# Shaping a minibinder against a chalcone isomerase family protein

The target is a chalcone isomerase family protein from the bacterium Pseudoalteromonas xiamenensis. The site combines an aromatic patch, built from strands and a connecting loop, with a mostly hydrophobic second loop and a helix rich in charged residues.

Target sequence: MHRFISLFIFFSICVVHSAKAHSTGYESFKPVAGETTYRYLFWDVYSAQLFTPTGQYNPEDPLALLLTYKMTLKGKDIAERSIKEMRLQGLKDKSKQVAWGNTLKTIFPDVGDGDVLLGQKNADGSTSFYYNNNQIGFIDDADFTSWFFNIWLGQKTSEPALRAELLGLEGNKK

Starting minibinder, 72 residues: NSVPQPGDTPRQRAIRARMRAVQLEGEPLFRRRWQLTGDQRSEAERAEIARIDRQMLALTVELIRLNRELAA

Modelled complex:
């Protein structure tokens, strides 16, 4: 039985569920900012939220980027777009583009409304991928990890407004 | 604003349903446009972008009109 906010019967059940959820490690992380929506005009693509161990973004720290999709996208297209975004930020190495693109096509599923794709930067610089709480991939390559999360968090992101919202920087612009 | 709300009148439900239909029409246009961003160098790709942008503009204008009707 799940609880209202003032009822905590849920706590004892959550211990077992929390052990499963903590397999990703991000359940102990703090949100950097609120959940934000990537939207093009009247089309919502996904909502996103960034989590870190401290609640502050530091490029050298672990992080989790949680995307909840609001639109149907093919995993192959998500993979190809990820490589295009890295190219736009200056990735010149064509062998990395091909190798990483092929790897992401094997990892990323088709997604639709309500599906969750979680990317986690681990302390050792590797990346873990989860689809609806199930691990679907792992890339032990710190260079990939940097380029991948810079899609959203890099200074050269194609979506600077989304970056600002993920990092909680909107107050500085107001 | 296309999502039904508790307490909507029949008029508001009809407006939201039309907004949802327009949004659904635009989703494949957005998906294709999203794939074309960044590396569009060919004349054929630029022409496709221009066509999609015109179609999405028309849908956006209709969504703006419907959103104003919903607020009235």
């Amino acid at each position: 039985m799940h609880r209202f906010i003032s009822l905590f019967i849920f706590f004892s059940i959550c211990v077992v569920h929390s052990a499963k959820a903590h397999s990703t490690g991000y359940e102990s992380f703090k949100p950097v900012a609120g959940e934000t929506t990537y939207r093009y005009l009247f089309w919502d693509v996904y909502s996103a939220q960034l989590f870190t161990p401290t609640g502050q973004y530091n490029p050298e720290d672990p992080l989790a980027l949680l995307l909840t999709y609001k639109m149907t996208l093919k995993g192959k297209d998500i993979a190809e777009r990820s490589i295009k975004e890295m190219r736009l930020q200056g990735l010149k190495d064509k062998s990395k583009q091909v190798a990483w693109g092929n790897t992401l096509k094997t990892i990323f599923p088709d997604v639709g409304d309500g599906d969750v794709l979680l990317g986690q930067k681990n302390a050792d610089g590797s990346t873990s991928f989860y689809y609806n709480n199930n691990q679907i991939g792992f890339i032990d390559d710190a260079d990939f990890t940097s380029w991948f999360f810079n899609i959203w968090l890099g200074q050269k992101t194609s979506e600077p407004a989304l970056r600002a919202e993920l990092l909680g920087l909107e107050g500085n612009k107001k | 604003n296309s999502v039904p709300q508790p307490g909507d009148t029949p008029r508001q439900r009809a407006i939201r349903a039309r907004m949802r239909a327009v949004q659904l029409e635009g989703e494949p246009l957005f998906r294709r446009r999203w794939q074309l961003t960044g590396d569009q160098r060919s004349e054929a790709e630029r022409a496709e972008i221009a066509r999609i942008d015109r179609q999405m503009l028309a849908l956006t204008v209709e969504l703006i009109r419907l959103n104003r009707e919903l607020a009235a």

On the target, the aromatic patch runs from Y38 to V45, the second loop holds M71, T72 and L73, and the helix presents D77, I78, R81, K84, R87 and L88. The binder's first helix reaches across all three regions. The loop after it lies by the target helix, and the binder's second helix returns over the aromatic patch.

Every structure and binding outcome here is a prediction from a modeled interface, with nothing measured. Each variant is made from the current lead, the best design so far, and compared with it.

## Around the target's W43 and M71

The first variant is G26→T, in the binder's first helix, where the glycine just grazes the target's W43. It comes out behind in the prediction, and the starting design remains the current lead. The model cannot place this variant reliably, so there are no new contacts to read. Threonine may be too bulky for a spot so close to the tryptophan, and its branched side chain is not ideal in a helix.

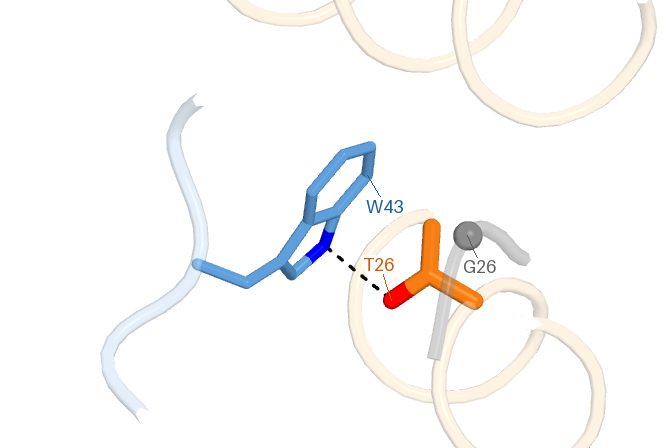
G26→T beside the target's W43, with the old side chain in gray, the new one in orange and target residues in blue. The close-ups each come from a single predicted structure, whose polar contacts are dashed; the text goes by what most predictions agree on, which may be fewer bonds.

Next door, E27→D shortens a binder glutamate that rests against the target's M71. The mutation is predicted to be deleterious and is dropped. No dependable bound arrangement emerges. Since the charge is unchanged, the likelier costs are a shorter reach toward the methionine and aspartate's weaker preference for helices.

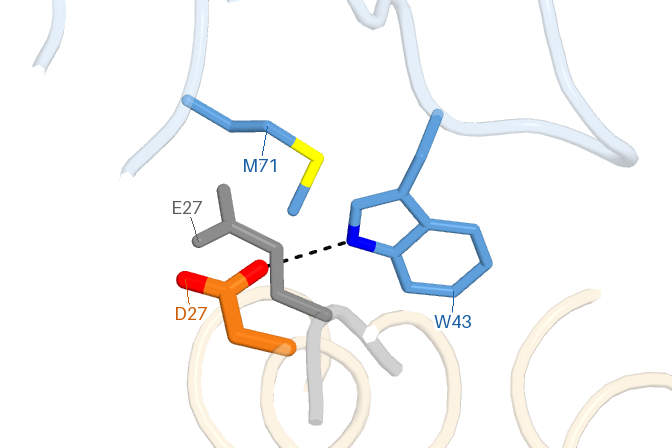
E27→D with the target's W43 and M71.

In the binder's second helix, L59→I swaps a leucine lying against the target's W43 for its isomer. The result is a poorer predicted binder, so leucine stays. The variant's position on the target is uncertain, but shape is a plausible cause: isoleucine branches closer to the backbone and may fit the flat ring less well.

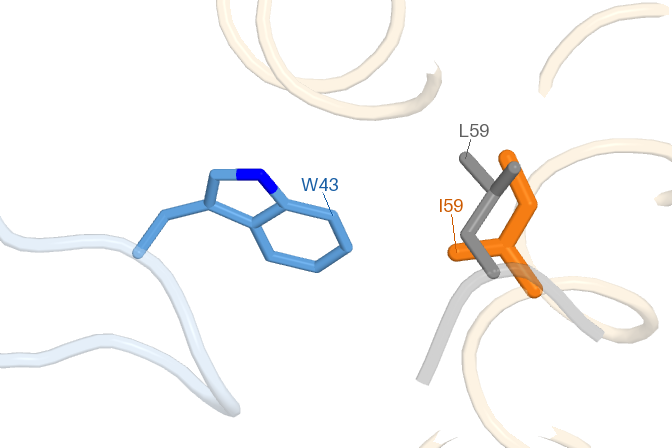
L59→I next to the target's W43.

## Along the target's charged helix

T37→K changes a threonine in the binder's loop that leans on the target's R81. By the model, this variant is less likely to bind, and it is set aside. It yields no trustworthy complex to inspect, though a lysine here could be repelled by the positive charge of R81.

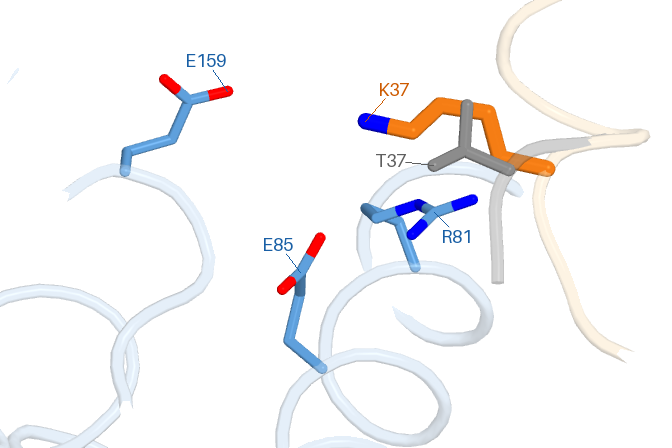
T37→K with the target's R81, E85 and E159.

Q35→L sits near the end of the binder's first helix. The glutamine touches the target's D77, while its backbone forms a hydrogen bond to the target's K84. This variant comes out ahead in the prediction and becomes the current lead. Leucine makes the same contacts, so they do not explain the gain. It may help by steadying the helix while still covering D77.

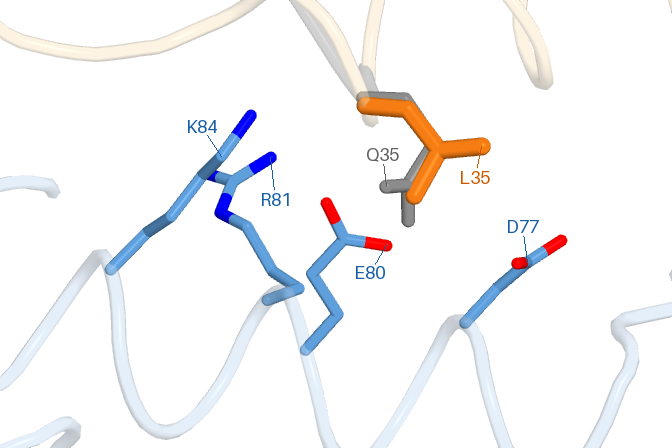
Q35→L among the target's D77, E80, R81 and K84.

## Over the aromatic patch

R33→K keeps a positive charge at a position in the binder's first helix where arginine has no lasting contact with the target. The swap is predicted to be beneficial and is carried forward. The lysine hydrogen-bonds to the target's Y40, and the backbone of the binder's T37 gains a hydrogen bond to the target's R81. Perhaps the slimmer side chain lets this stretch of the binder settle more closely.

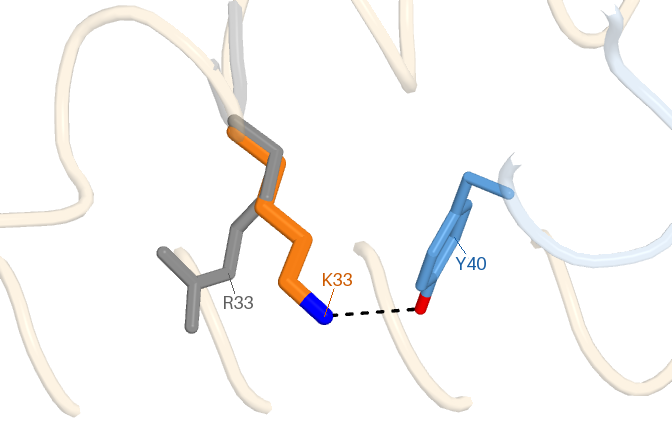
R33→K beside the target's Y40.

The next variant combines F30→W in the binder's first helix with T60→S and N67→D in its second. F30 nestles against the target's Y40, V45 and M71, while T60 rests on the target's F42 and N67 only brushes it. Together the mutations give a better predicted binder, and all three enter the current lead.

W30 keeps the phenylalanine's partners and also reaches the target's Y38. S60 still meets F42, and D67 has no persistent contact. A larger ring filling out the aromatic patch is an appealing explanation, but no variant separates its effect from those of the other two mutations.

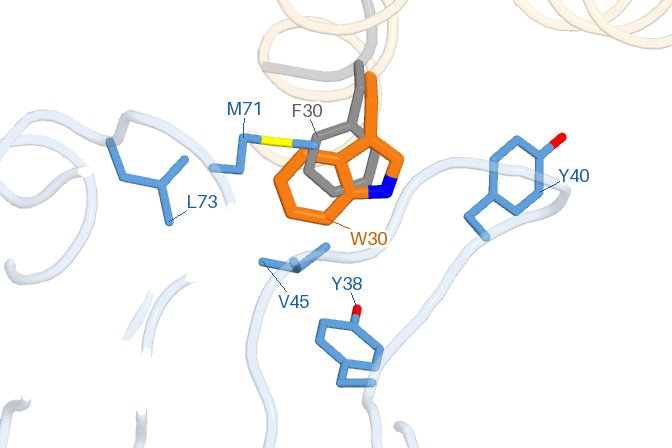
F30→W with the target's Y38, Y40, V45, M71 and L73.

A21→Q, D53→L and R65→A also arrive together. Of these binder residues, only D53 in the second helix engages the target, through a hydrogen bond to Y40. The combination is predicted to be neutral and is not kept. L53 only skims the tyrosine, the binder's K33 trades its own hydrogen bond to Y40 for a packing contact, and Q21 and A65 stay out of the interface. Hydrogen bonds to Y40 therefore look dispensable, although opposing effects could be cancelling out.

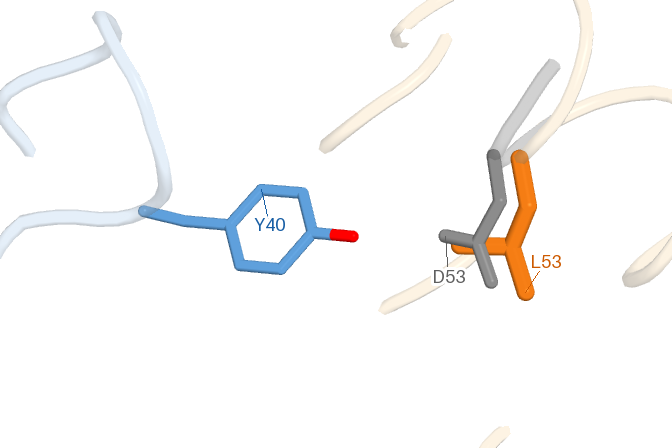
D53→L next to the target's Y40.

## The binder's loop and second helix

G38→Q adds a side chain in the binder's loop, where the glycine lightly touches the target's K84 and L88. The variant falls behind in the prediction, so glycine is retained. Q38 keeps only a glancing contact with K84, and the backbone of neighboring T37 loses its hydrogen bonds to the target's R81 and K84. Glycine allows backbone angles that other residues resist, and the loop may need that freedom to lie along the target helix.

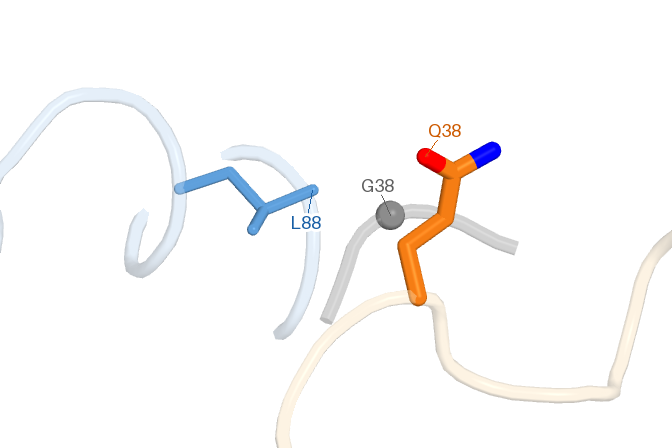
G38→Q near the target's L88.

D53→R reverses the charge of the binder aspartate that hydrogen-bonds to the target's Y40. The model finds this variant more likely to bind, and it becomes the current lead. R53 makes only faint contact with Y40, the binder's K33 again shifts from hydrogen bonding to packing against that ring, and the binder's L57 now meets the target's L41.

The earlier variant with leucine here changes the Y40 contacts in the same way without a predicted gain, so removing the aspartate is probably not the whole story. The added hydrophobic contact at L41 may be what sets arginine apart.

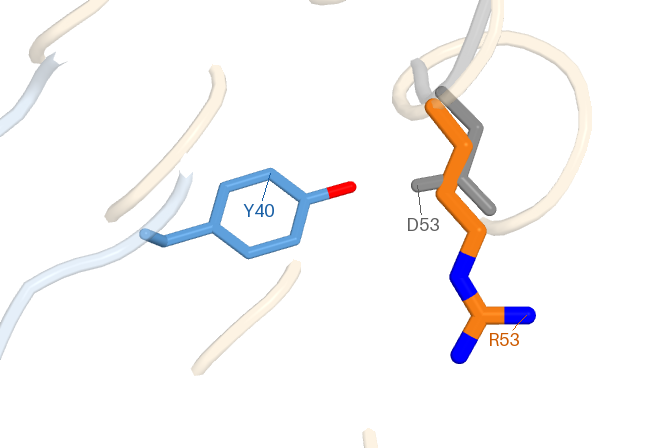
D53→R beside the target's Y40.

## Across the binder's first helix and into its loop

K33→R, L35→A and R41→Q make up the next variant. In the current lead, K33 lies against the target's Y40, L35 covers D77 and bonds to K84 through its backbone, and the binder's R41 has no regular partner on the target. The set is predicted to be deleterious and is discarded.

R33 still meets Y40, Q41 stays clear of the target, and the binder's T37 gains a hydrogen bond to R81. A35 keeps the backbone bond but no longer reaches D77. That lost contact and the return to arginine at 33 are both plausible costs, though their shares cannot be separated.

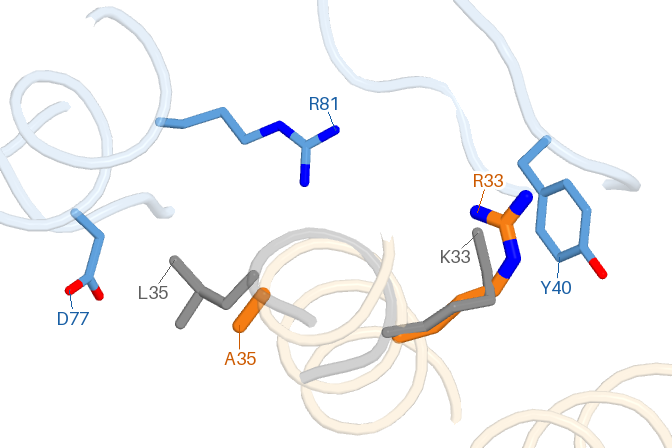
L35→A and K33→R with the target's Y40, D77 and R81.

E25→A removes a charge from the binder's first helix, at a position with no sustained target contact. It comes out about level in the prediction, and the current lead is unchanged. Alanine does not engage the target either, and both residues suit a helix, which probably explains the indifference.

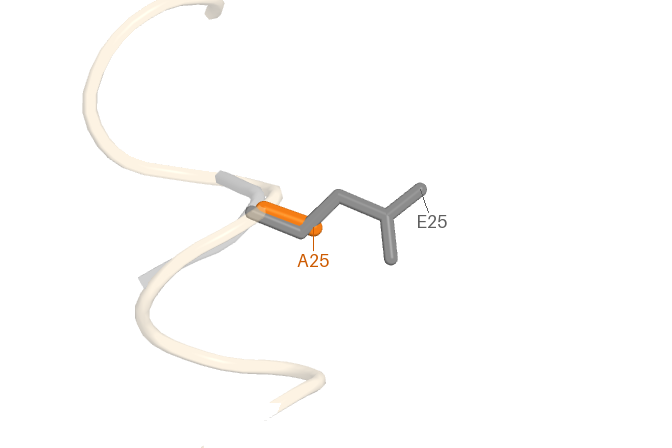
E25→A, with no target residue close enough to be drawn.

Another variant joins R31→L, K33→R and M56→V. The binder's R31 hydrogen-bonds to the backbone of the target's T72 and lies against T72 and L73. K33 touches the target's Y40, and M56, in the second helix, touches both Y40 and W43. This is a far poorer predicted binder, and none of its mutations is kept.

L31 contacts the target's M71 and L73, but its side chain cannot form the hydrogen bond. R33 and V56 keep their predecessors' partners. Elsewhere, the binder's W30 gains the target's W43, while W34 loses I78 and L57 loses L41. Removing a polar anchor and shortening the methionine may shift how the helices sit, but no single mutation can be blamed.

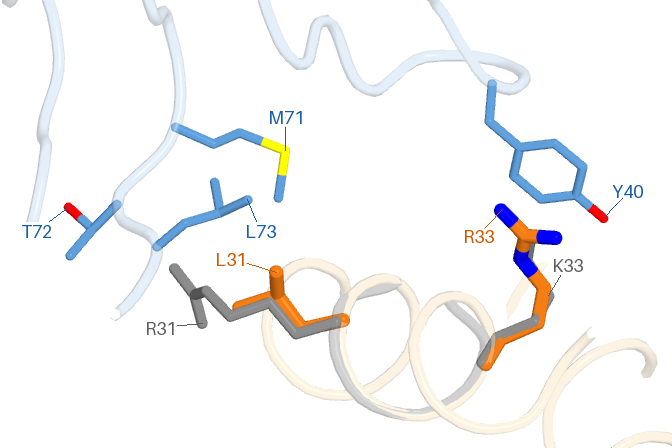
R31→L and K33→R with the target's Y40, M71, T72 and L73.

G26→F, W34→Q and D39→R span much of the interface. The binder's G26 grazes the target's W43. W34 sits among the target's L73, D77, I78 and R81, with a backbone hydrogen bond to R81, and D39 rests on K84 while forming a salt bridge with R87. The variant lands far behind in the prediction and is dropped.

The model finds no convincing placement for it, and any of the mutations could be responsible. Phenylalanine may crowd W43, as threonine may at the same position. Glutamine gives up a broad ring surface, and arginine brings a positive charge toward two positive target residues.

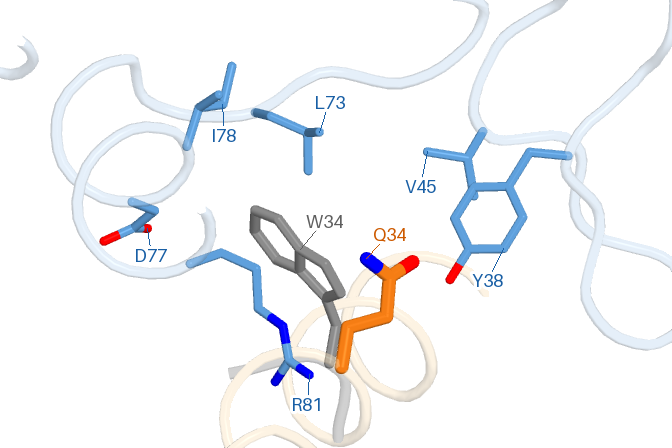
W34→Q, with the variant laid onto the earlier design's pose, among the target's Y38, V45, L73, D77, I78 and R81.

Q40→E adds a negative charge to the binder's loop, where the glutamine has no consistent contact with the target. The mutation is predicted to be neutral and is not adopted. E40 finds no partner either, which may be why the charge brings no benefit. The backbone of the binder's L36 gains a hydrogen bond to the target's K84, with no clear effect on the outcome.

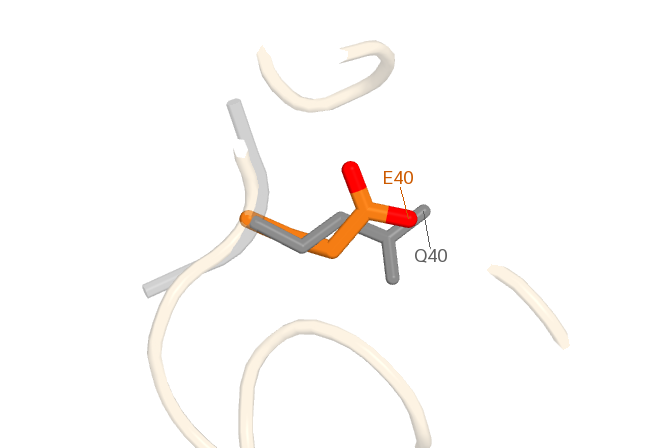
Q40→E, with no target residue near enough to be shown.

## The whole interface

The best design overall is the lead established by D53→R. It carries F30→W, R33→K, Q35→L, D53→R, T60→S and N67→D. It is a far better predicted binder than the starting design, and its interface is modeled with confidence.

Final sequence: NSVPQPGDTPRQRAIRARMRAVQLEGEPLWRRKWLLTGDQRSEAERAEIARIRRQMLALSVELIRLDRELAA

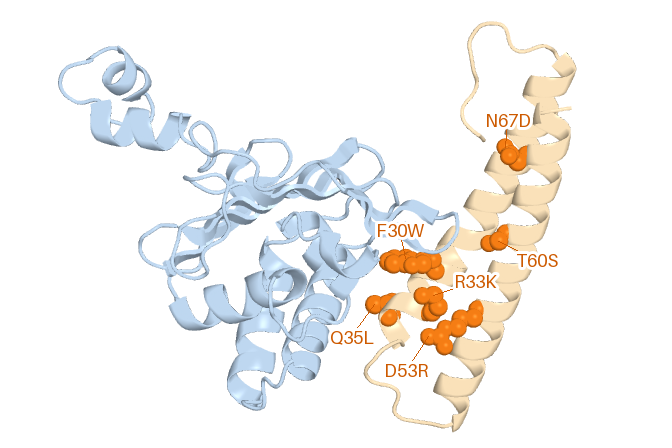
The final complex, with the target in pale blue, the binder in pale orange and the side chains that differ from the start as orange spheres.

The predictions favor a first helix with large aromatic residues at binder positions 30 and 34, one covering the target's Y38, Y40, V45 and M71, the other bridging L73 and the charged helix. Around them, the favored design has long side chains: glutamate at 27 against M71, arginine at 31 bonding to the T72 backbone, lysine at 33 on Y40 and leucine at 35 over D77.

On the binder's second helix, a mostly hydrophobic face of M56, L57, L59, S60, L63 and I64 covers the target's Y40 through W43, and arginine is preferred to aspartate at 53. The backbone of the binder's Q23 also holds W43. In the binder's loop, the model favors keeping threonine at 37 and glycine at 38, and the best design retains an acidic residue at 39 opposite the target's R87.

The predictions argue against enlarging the binder's glycines at 26 and 38, shortening 27, moving the branch point at 59 or placing lysine at 37. Replacing the binder's R31, W34, D39 or M56 also looks risky, though that evidence comes only from combined mutations. Binder positions 25 and 40, which lack steady target contact, appear to tolerate the changes tried without gaining from them.